# Reading a VH/VL Interface on an Anti-Sigma Factor Antagonist

The target is an anti-sigma factor antagonist from Cyanophyceae, possibly one domain of the full protein: MIKVIELSGILDGTQVDAFHQQIGEALETGASVILVDLEKVTFMDSSGLGALASAHKKVRAAGKRLSFCSIGEQVKILFELTSMDQVFEVFPNREAFDQTVLSGAVS

The starting binder is an antibody Fv, with residues numbered sequentially along VH and VL: VH: EVQLVESGGGLVQPGGSLRLSCAASGFTFSNNAMSWVRQAPGKGLEWVANINAKGSATYYLDSLKGRFTISRDNAKNSLYLQMNSLRAEDTAVYYCARLLVWYDGSFDPWGQGTLVTVSS VL: DIQMTQSPSSLSASVGDRVTITCRASQGISRALAWYQQKPGKAPKLLLYAASNLQSGVPSRFSGSGSGTDFTLTISSLQPEDFATYYCQQSFGLPYTFGQGTKVEIK

Modelled complex:
């Protein structure tokens, strides 16, 4: 079961509680893979990044997979400066994620 | 006590090169992103470059790209700025600063700076 | 590039005065703004980050407000040691940019 969470705009402290609730709900409904689609996110501050890191820890603790896709330039820089690009699984777009997941499901 | 100490500034002719060093102490240097910021005499502050903790990602002011190279040696707790093809407009005090990415890209602390003068 | 414009360029005030310095961004920058104090011959010192968060060791007479394009640094009761030049800095996008500075002189 794959759950996709689409975020948009500025990912800051005002979005943290809603995002954590979406992660919790995805896990409660039995998602084995959660994809966070960041295509419409134009900016992320340190609170937003902390929310993604907390979600990553929570999903891994549940034995499940958390992936991200479609990060913009500002988010990419933020991930690289914090080395979260070496922690997070990031796909260039939704299609690349689908290719990987569908390929695994078929084989 | 957290400290950053720059060195390597001096007088250089246009077209010349200089290598600035920054010695870090009082914090875990290898866990922190770092930056260079400069200030021309009597002028404001201008960001120069960022480097992440591992040294695997670097970013530059576009006008300096290709001439300046930020690097680090985590075993020596040292940050570097290699400056090539220097021009008069590069004359400034160069500050080493810790980049607080988790404090939304603020700088703390700063070194005391090293003066680079590019003049015939 | 995001331009940061400070107002006023300079001011004179008496000890005990409330001082307000403004910083305007050429586009919305969320709360990705820091304030610095620089005394003559010294390096800048971080006062506030993320528009309003007071850095450790900074006196509580300093405060910041704003989001989007308009930001304010306030010194609630000016002290003799507050003679300095103040800079705002955005970190919303590269290149990071600073305001031109505001010089505060004590009468």

Every structure and every binding outcome described here was computed, not measured.

## CDR-H2, CDR-H3 and CDR-L1 at the rim

The A57K/D104Q mutant of VH was predicted to keep its affinity. Ala57, in CDR-H2, had scarcely met the target's Glu80, whereas Lys57 lay against it and formed a salt bridge. Asp104, in CDR-H3, sat near the target's Asp45, a like charge, while hydrogen bonding to both the side chain and the backbone of Ser46. Gln104 kept both bonds and packed on Asp45. These contacts look like an improvement, so they do not explain the level result. The best design so far stayed as it was.

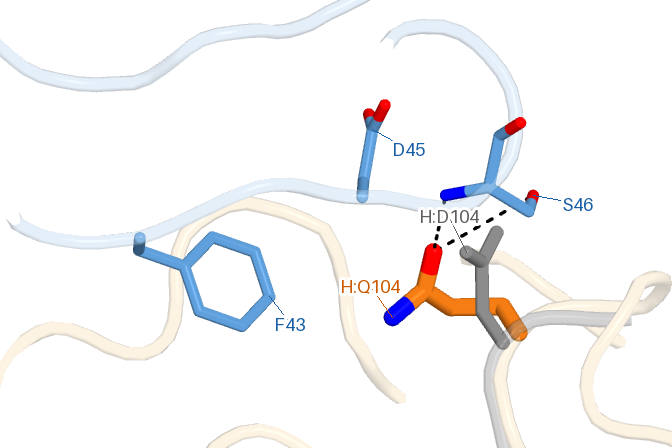
VH D104Q near target residues Phe43, Asp45 and Ser46, with the old side chain in gray, the new one in orange and the target in blue. These views use one predicted model apiece and draw its polar contacts as dashes; the description keeps to bonds found in a majority of the models.

Taken alone, the S30D mutant of VL may well bind the target far less tightly than the best design so far, according to the predictions. Ser30, in CDR-L1, had packed on the target's Ile10 and Phe43. With Asp30 the model gave no dependable placement of the binder, so no new contacts can be read. A likely reason is that a charged side chain is poorly suited to a spot lined by two hydrophobic residues. The mutation was dropped.

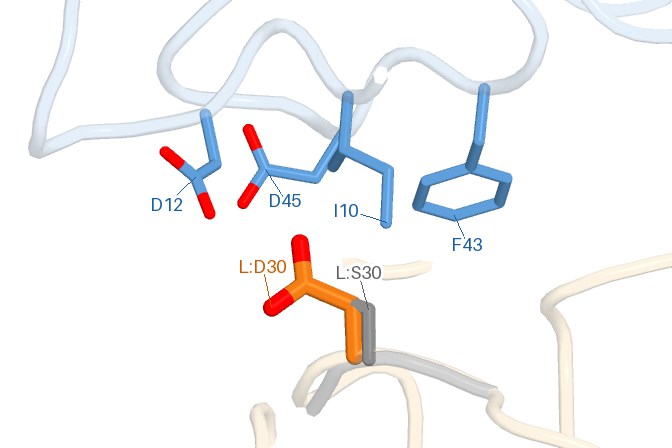
VL S30D near target residues Ile10, Asp12, Phe43 and Asp45.

## CDR-H1 and CDR-H3 over Leu81

Where A33P was made in VH, this binder's predicted affinity climbed. Residue 33 is in CDR-H1, and both Ala33 and Pro33 made only slight contact with the target's Leu81. The contacts therefore do not account for the gain. Proline does restrict the backbone, and a steadier loop is one possible explanation, though nothing here tests it. Pro33 was carried forward into the best design so far.

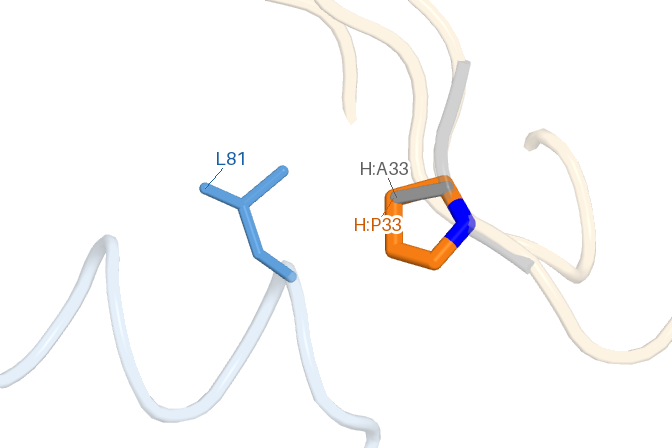
VH A33P near target residue Leu81.

The V101P/G105D mutant of VH was predicted to gain affinity. Both positions are in CDR-H3. Pro101 packed on the target's Leu81 and Thr82, just as Val101 had. Gly105 had made no lasting contact, and Asp105 only grazed Leu81. Elsewhere, Pro33 now packed on Leu81, while VH Lys54 lost a hydrogen bond to Gln86 and VL Ser30 lost its packing on Phe43. The extra contact with Leu81 may have helped, but the two mutations were not separated, so neither can take the credit. Both were carried forward.

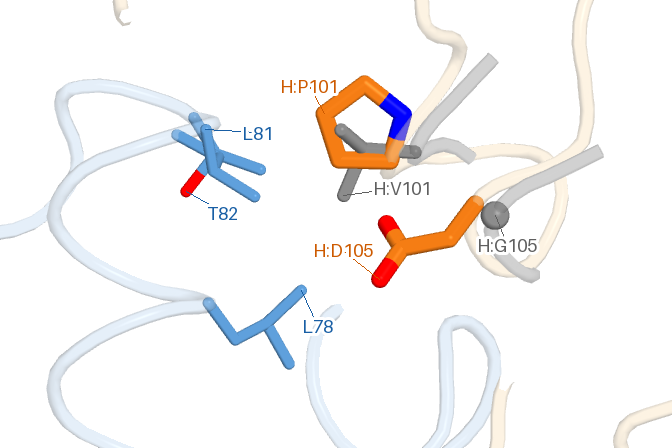
VH V101P/G105D near target residues Leu78, Leu81 and Thr82.

## CDR-H2 at Glu80, CDR-H3 at Ser46

The Y59P/D104G mutant of VH may well bind the target far less tightly than the best design so far, by prediction. Tyr59, in CDR-H2, had packed on the target's Ile77 and Leu81 and hydrogen bonded to Glu80. Asp104 had held Ser46 through two hydrogen bonds. No trustworthy pose emerged for the mutant. Neither proline nor glycine has a side chain that can hydrogen bond, which probably cost the binder at one or both sites. The best design was unchanged.

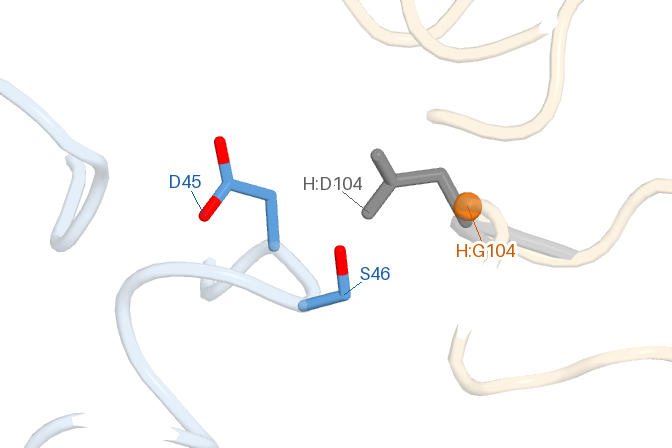
VH D104G, laid onto the earlier design's pose, near target residues Asp45 and Ser46.

Where I51S/A57S/D105N was made in VH, this binder's predicted affinity climbed. Ala57 had packed on the target's Glu80, and Ser57 kept that packing while adding a hydrogen bond. Residue 51, also in CDR-H2, had no steady contact before or after. Asn105, like Asp105, merely brushed Leu81. Pro33 and Tyr59 both lost their packing on Leu81. The new bond to Glu80 is the only visible gain and may have contributed, but the trial cannot divide the benefit among three mutations. All three joined the best design so far.

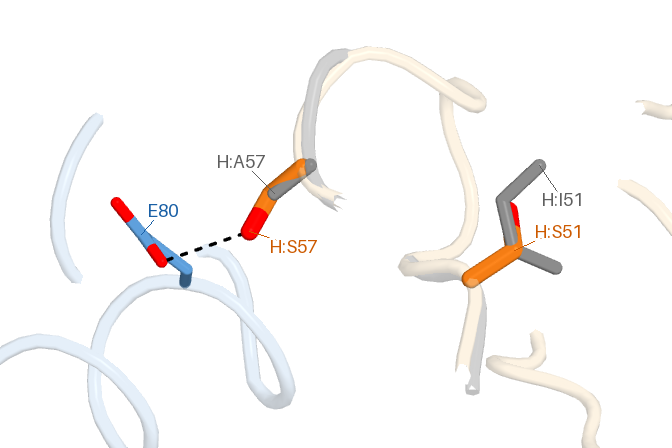
VH A57S/I51S near target residue Glu80.

The mutant combining S57R/L99Q in VH with S30T in VL was predicted to lose a great deal of affinity. Ser57 had bonded to and packed on the target's Glu80, Leu99 in CDR-H3 had packed on Leu81, and VL Ser30 had packed on Ile10 and Phe43. The mutant settled into no reliable pose. Replacing Leu99 with a polar glutamine probably weakened a hydrophobic contact, but the share of each mutation is unknown. None was kept.

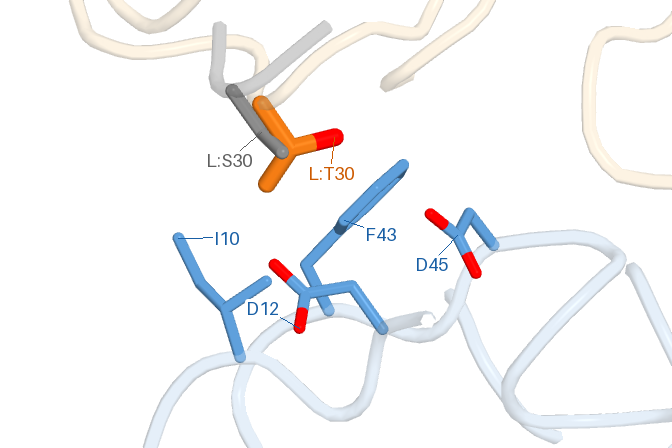
VL S30T, laid onto the earlier design's pose, near target residues Ile10, Asp12, Phe43 and Asp45.

## CDR-L3 against Phe43

Taken alone, the F92I mutant of VL may well bind the target less tightly than the best design so far, the predictions suggest. Phe92, in CDR-L3, had packed on the target's Phe43. Ile92 still did, and it added packing on Asp45 and a hydrogen bond from its own backbone to Gln74. Nearby, VL Ser30 gained a hydrogen bond to Asp12 but lost its packing on Ile10. VH Trp102 exchanged Gly50 for Met84, and VL Leu94 packed on Ile77. More contacts, then, did not mean a better design. The loss of an aromatic ring facing Phe43 may be the reason. Phe92 stayed.

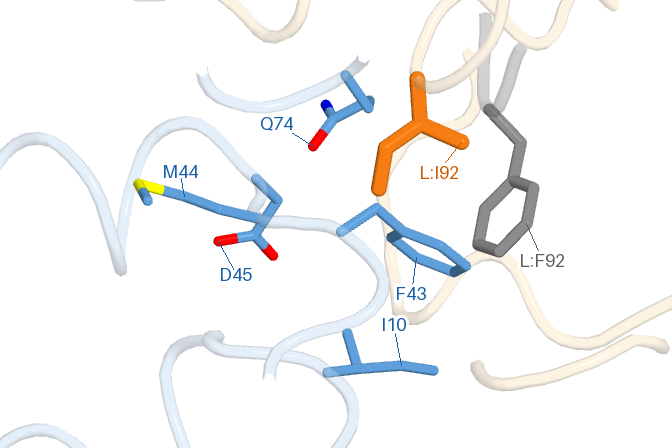
VL F92I near target residues Ile10, Phe43, Met44, Asp45 and Gln74.

Where Y59E in VH was combined with S30Q/F92L in VL, this binder's predicted affinity slipped by a wide margin. Tyr59 had packed on the target's Ile77 and hydrogen bonded to Glu80, while VL Ser30 and Phe92 had both packed on Phe43. The model offered no pose worth interpreting. Glu59 would put a negative charge where Tyr59 had met Glu80, so repulsion is a plausible cause. The light-chain mutations may have done harm too. All three were dropped.

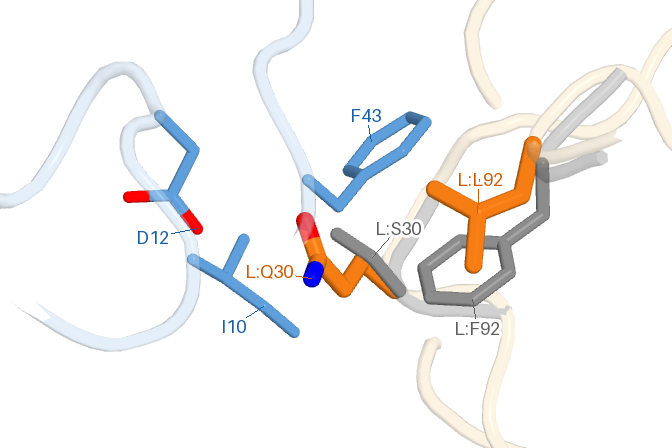
VL S30Q/F92L, laid onto the earlier design's pose, near target residues Ile10, Asp12 and Phe43.

## CDR-H1 again, with its CDR-H3 neighbors

The P33W mutant of VH was predicted to lose a great deal of affinity. Pro33 had touched the target's Leu81 only lightly. With Trp33, no pose could be relied on. Tryptophan is far larger than proline, and this position probably lacks room for it. Pro33 was retained.

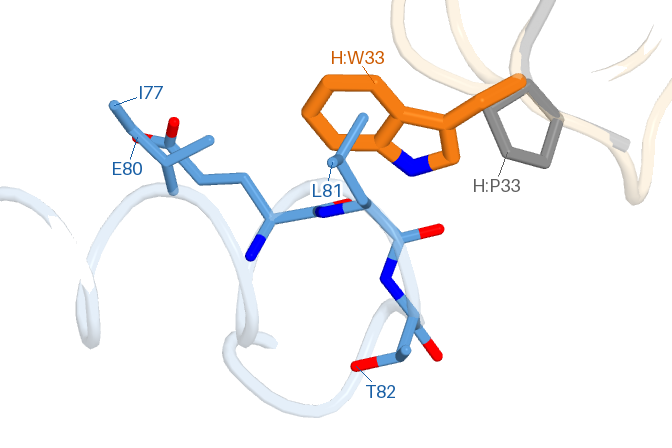
VH P33W, laid onto the earlier design's pose, near target residues Ile77, Glu80, Leu81 and Thr82.

The P33V/W102N mutant of VH may well bind the target far less tightly than the best design so far, again by prediction. Val33 packed on the target's Leu81 more firmly than Pro33 had. Trp102, in CDR-H3, had packed on Leu49, Gly50 and Thr82 and hydrogen bonded to Ser46 through its backbone, whereas Asn102 only brushed Ser46. Asn52 and Lys54 gained hydrogen bonds, to the backbone of Glu80 and to Gln86, but Ser57 lost its bond to Glu80, and Leu99 and Pro101 came away from Leu81. The small, polar Asn102 probably could not replace the broad surface of tryptophan. Neither mutation was kept.

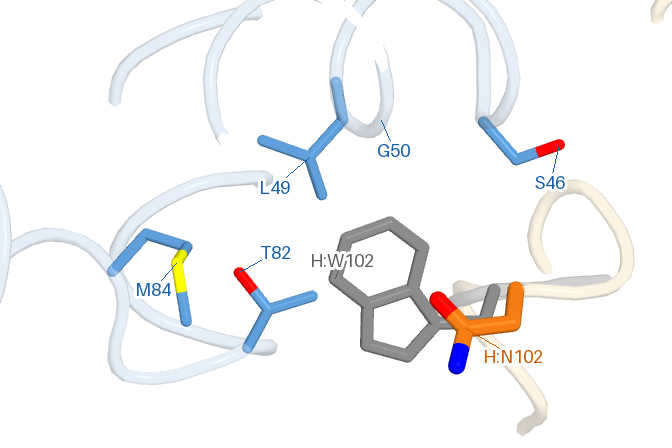
VH W102N near target residues Ser46, Leu49, Gly50, Thr82 and Met84.

Where S57A/P101V was made in VH, this binder's predicted affinity slipped. Ala57 still packed on the target's Glu80 but lost the hydrogen bond. Val101 packed on Leu81 and Thr82, as Pro101 had. Asn52 again bonded to the backbone of Glu80, and Lys54 to Gln86, without rescuing the design. The missing Ser57 bond may explain part of the loss, though the effect of Val101 was not isolated. The best design kept Ser57 and Pro101.

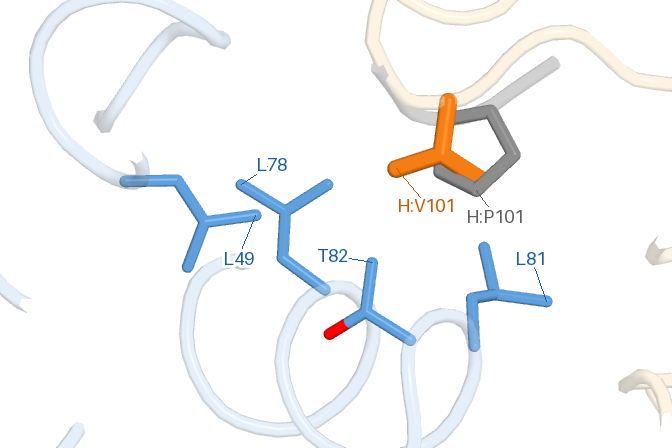
VH P101V near target residues Leu49, Leu78, Leu81 and Thr82.

## CDR-H3 at Ser46, with CDR-L3 and CDR-H2

The mutant combining D104S in VH with L94S in VL was predicted to lose a great deal of affinity. Asp104 had hydrogen bonded twice to the target's Ser46, while VL Leu94, in CDR-L3, had only skimmed Ile77. No dependable pose resulted. Serine is shorter than aspartate and may not reach Ser46 as well, but the change at Leu94 clouds the comparison. Both original residues stayed.

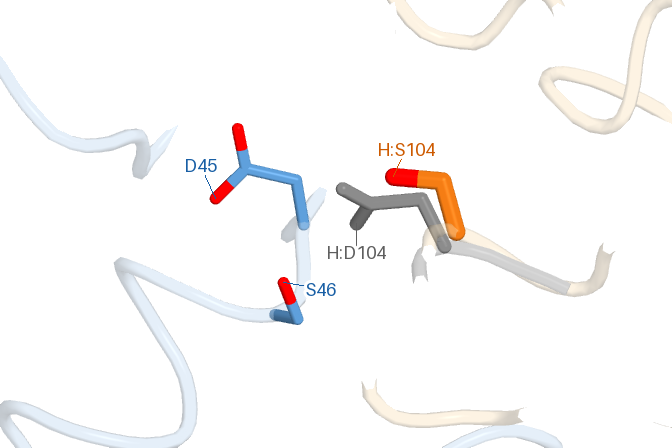
VH D104S, laid onto the earlier design's pose, near target residues Asp45 and Ser46.

The mutant combining W102Q in VH with L94Y in VL may well bind the target far less tightly than the best design so far, in the modelled comparison. Gln102 kept only a faint contact with Ser46, losing the packing on Leu49, Gly50 and Thr82. Tyr94 did pack on Ile77, more firmly than Leu94 had. That gain did not make up the difference, probably because glutamine lacks tryptophan's large hydrophobic surface. Neither mutation was adopted.

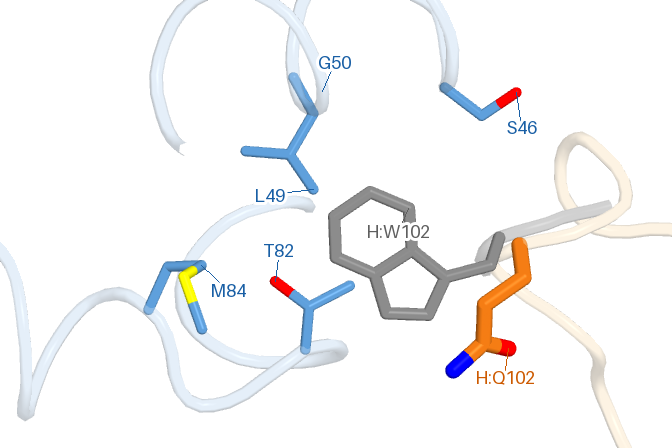
VH W102Q near target residues Ser46, Leu49, Gly50, Thr82 and Met84.

Where W102Q/D104L was made in VH, this binder's predicted affinity slipped by a wide margin. The pair replaced the tryptophan that packed on the target's Leu49, Gly50 and Thr82 and the aspartate that bonded to Ser46. No reliable pose was found. The leucine side chain cannot hydrogen bond, so the hold on Ser46 was probably weakened, on top of any harm from Gln102. The best design was unchanged.

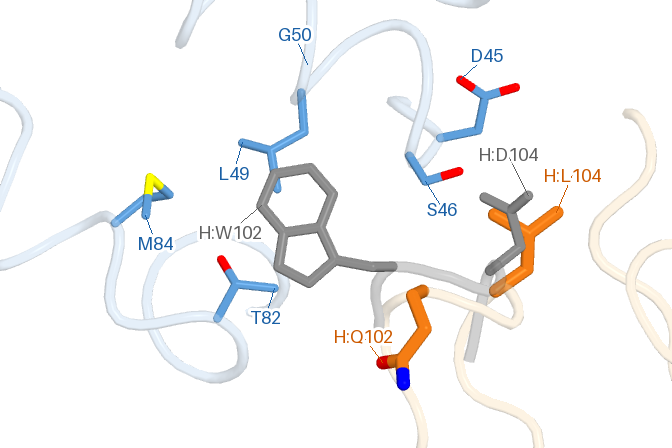
VH W102Q/D104L near target residues Asp45, Ser46, Leu49, Gly50, Thr82 and Met84.

The mutant combining Y59W in VH with F92T in VL was predicted to lose affinity. Trp59 packed on the target's Ile77, Glu80 and Leu81, a wider footprint than Tyr59 had, but without the hydrogen bond to Glu80. Thr92 still packed on Phe43. Elsewhere, VH Trp102 exchanged Gly50 for Met84, and VL Leu94 packed on Ile77. Threonine offers no aromatic ring to Phe43, which may have mattered, though Trp59 could share the blame. Neither was kept.

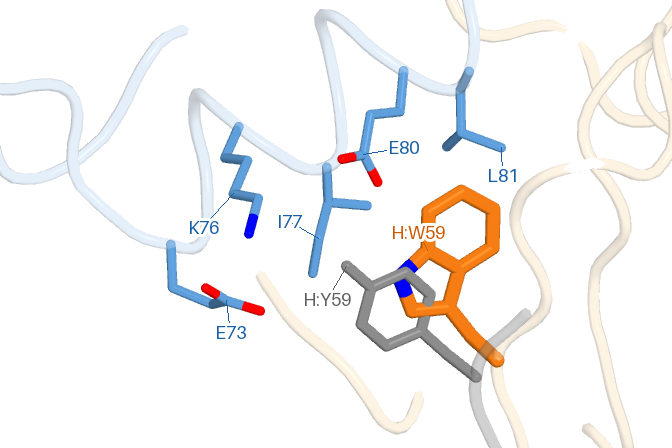
VH Y59W near target residues Glu73, Lys76, Ile77, Glu80 and Leu81.

## The overall best design

The overall best design was the one reached with I51S/A57S/D105N. It carries five VH mutations relative to the start, A33P, I51S, A57S, V101P and G105N, and an unchanged VL. It was predicted to bind far more tightly than the starting design: VH: EVQLVESGGGLVQPGGSLRLSCAASGFTFSNNPMSWVRQAPGKGLEWVANSNAKGSSTYYLDSLKGRFTISRDNAKNSLYLQMNSLRAEDTAVYYCARLLPWYDNSFDPWGQGTLVTVSS VL: DIQMTQSPSSLSASVGDRVTITCRASQGISRALAWYQQKPGKAPKLLLYAASNLQSGVPSRFSGSGSGTDFTLTISSLQPEDFATYYCQQSFGLPYTFGQGTKVEIK

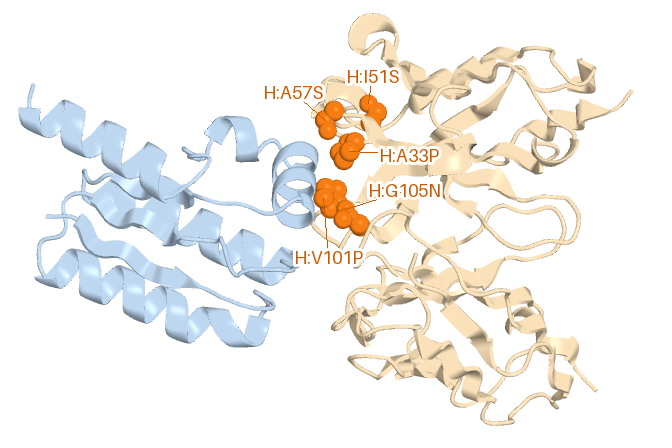
The whole final complex, with the target in pale blue, the binder in pale orange and the side chains that differ from the start as orange spheres.

## What this target wants from a binder

At the target's Ser46, the predictions favor a large aromatic at VH 102 and a side chain at VH 104 that can hydrogen bond. Every mutant lacking Trp102 fell far behind, though always with a second mutation present. At 104, Gln held level alongside A57K, so a negative charge does not seem essential. Gly, Ser and Leu all appeared in much weaker mutants, each with a partner.

Around Glu80 and Leu81, the predictions favor a small hydroxyl residue at VH 57, Tyr at 59, Leu at 99 and Pro at 101. The evidence for all four comes from combined mutations. An acidic residue facing Glu80 is best avoided. At VH 33, Pro was favored on its own and Trp was strongly disfavored on its own.

On the light chain, the predictions favor Phe at 92 against the target's Phe43; Ile alone was worse. They also favor Ser at 30, where Asp alone was much worse. VL 94 remains unsettled, because it changed only alongside important VH residues.

The broadest lesson is that added contacts were a poor guide by themselves. Several mutants gained packing or hydrogen bonds and were still predicted to bind less well.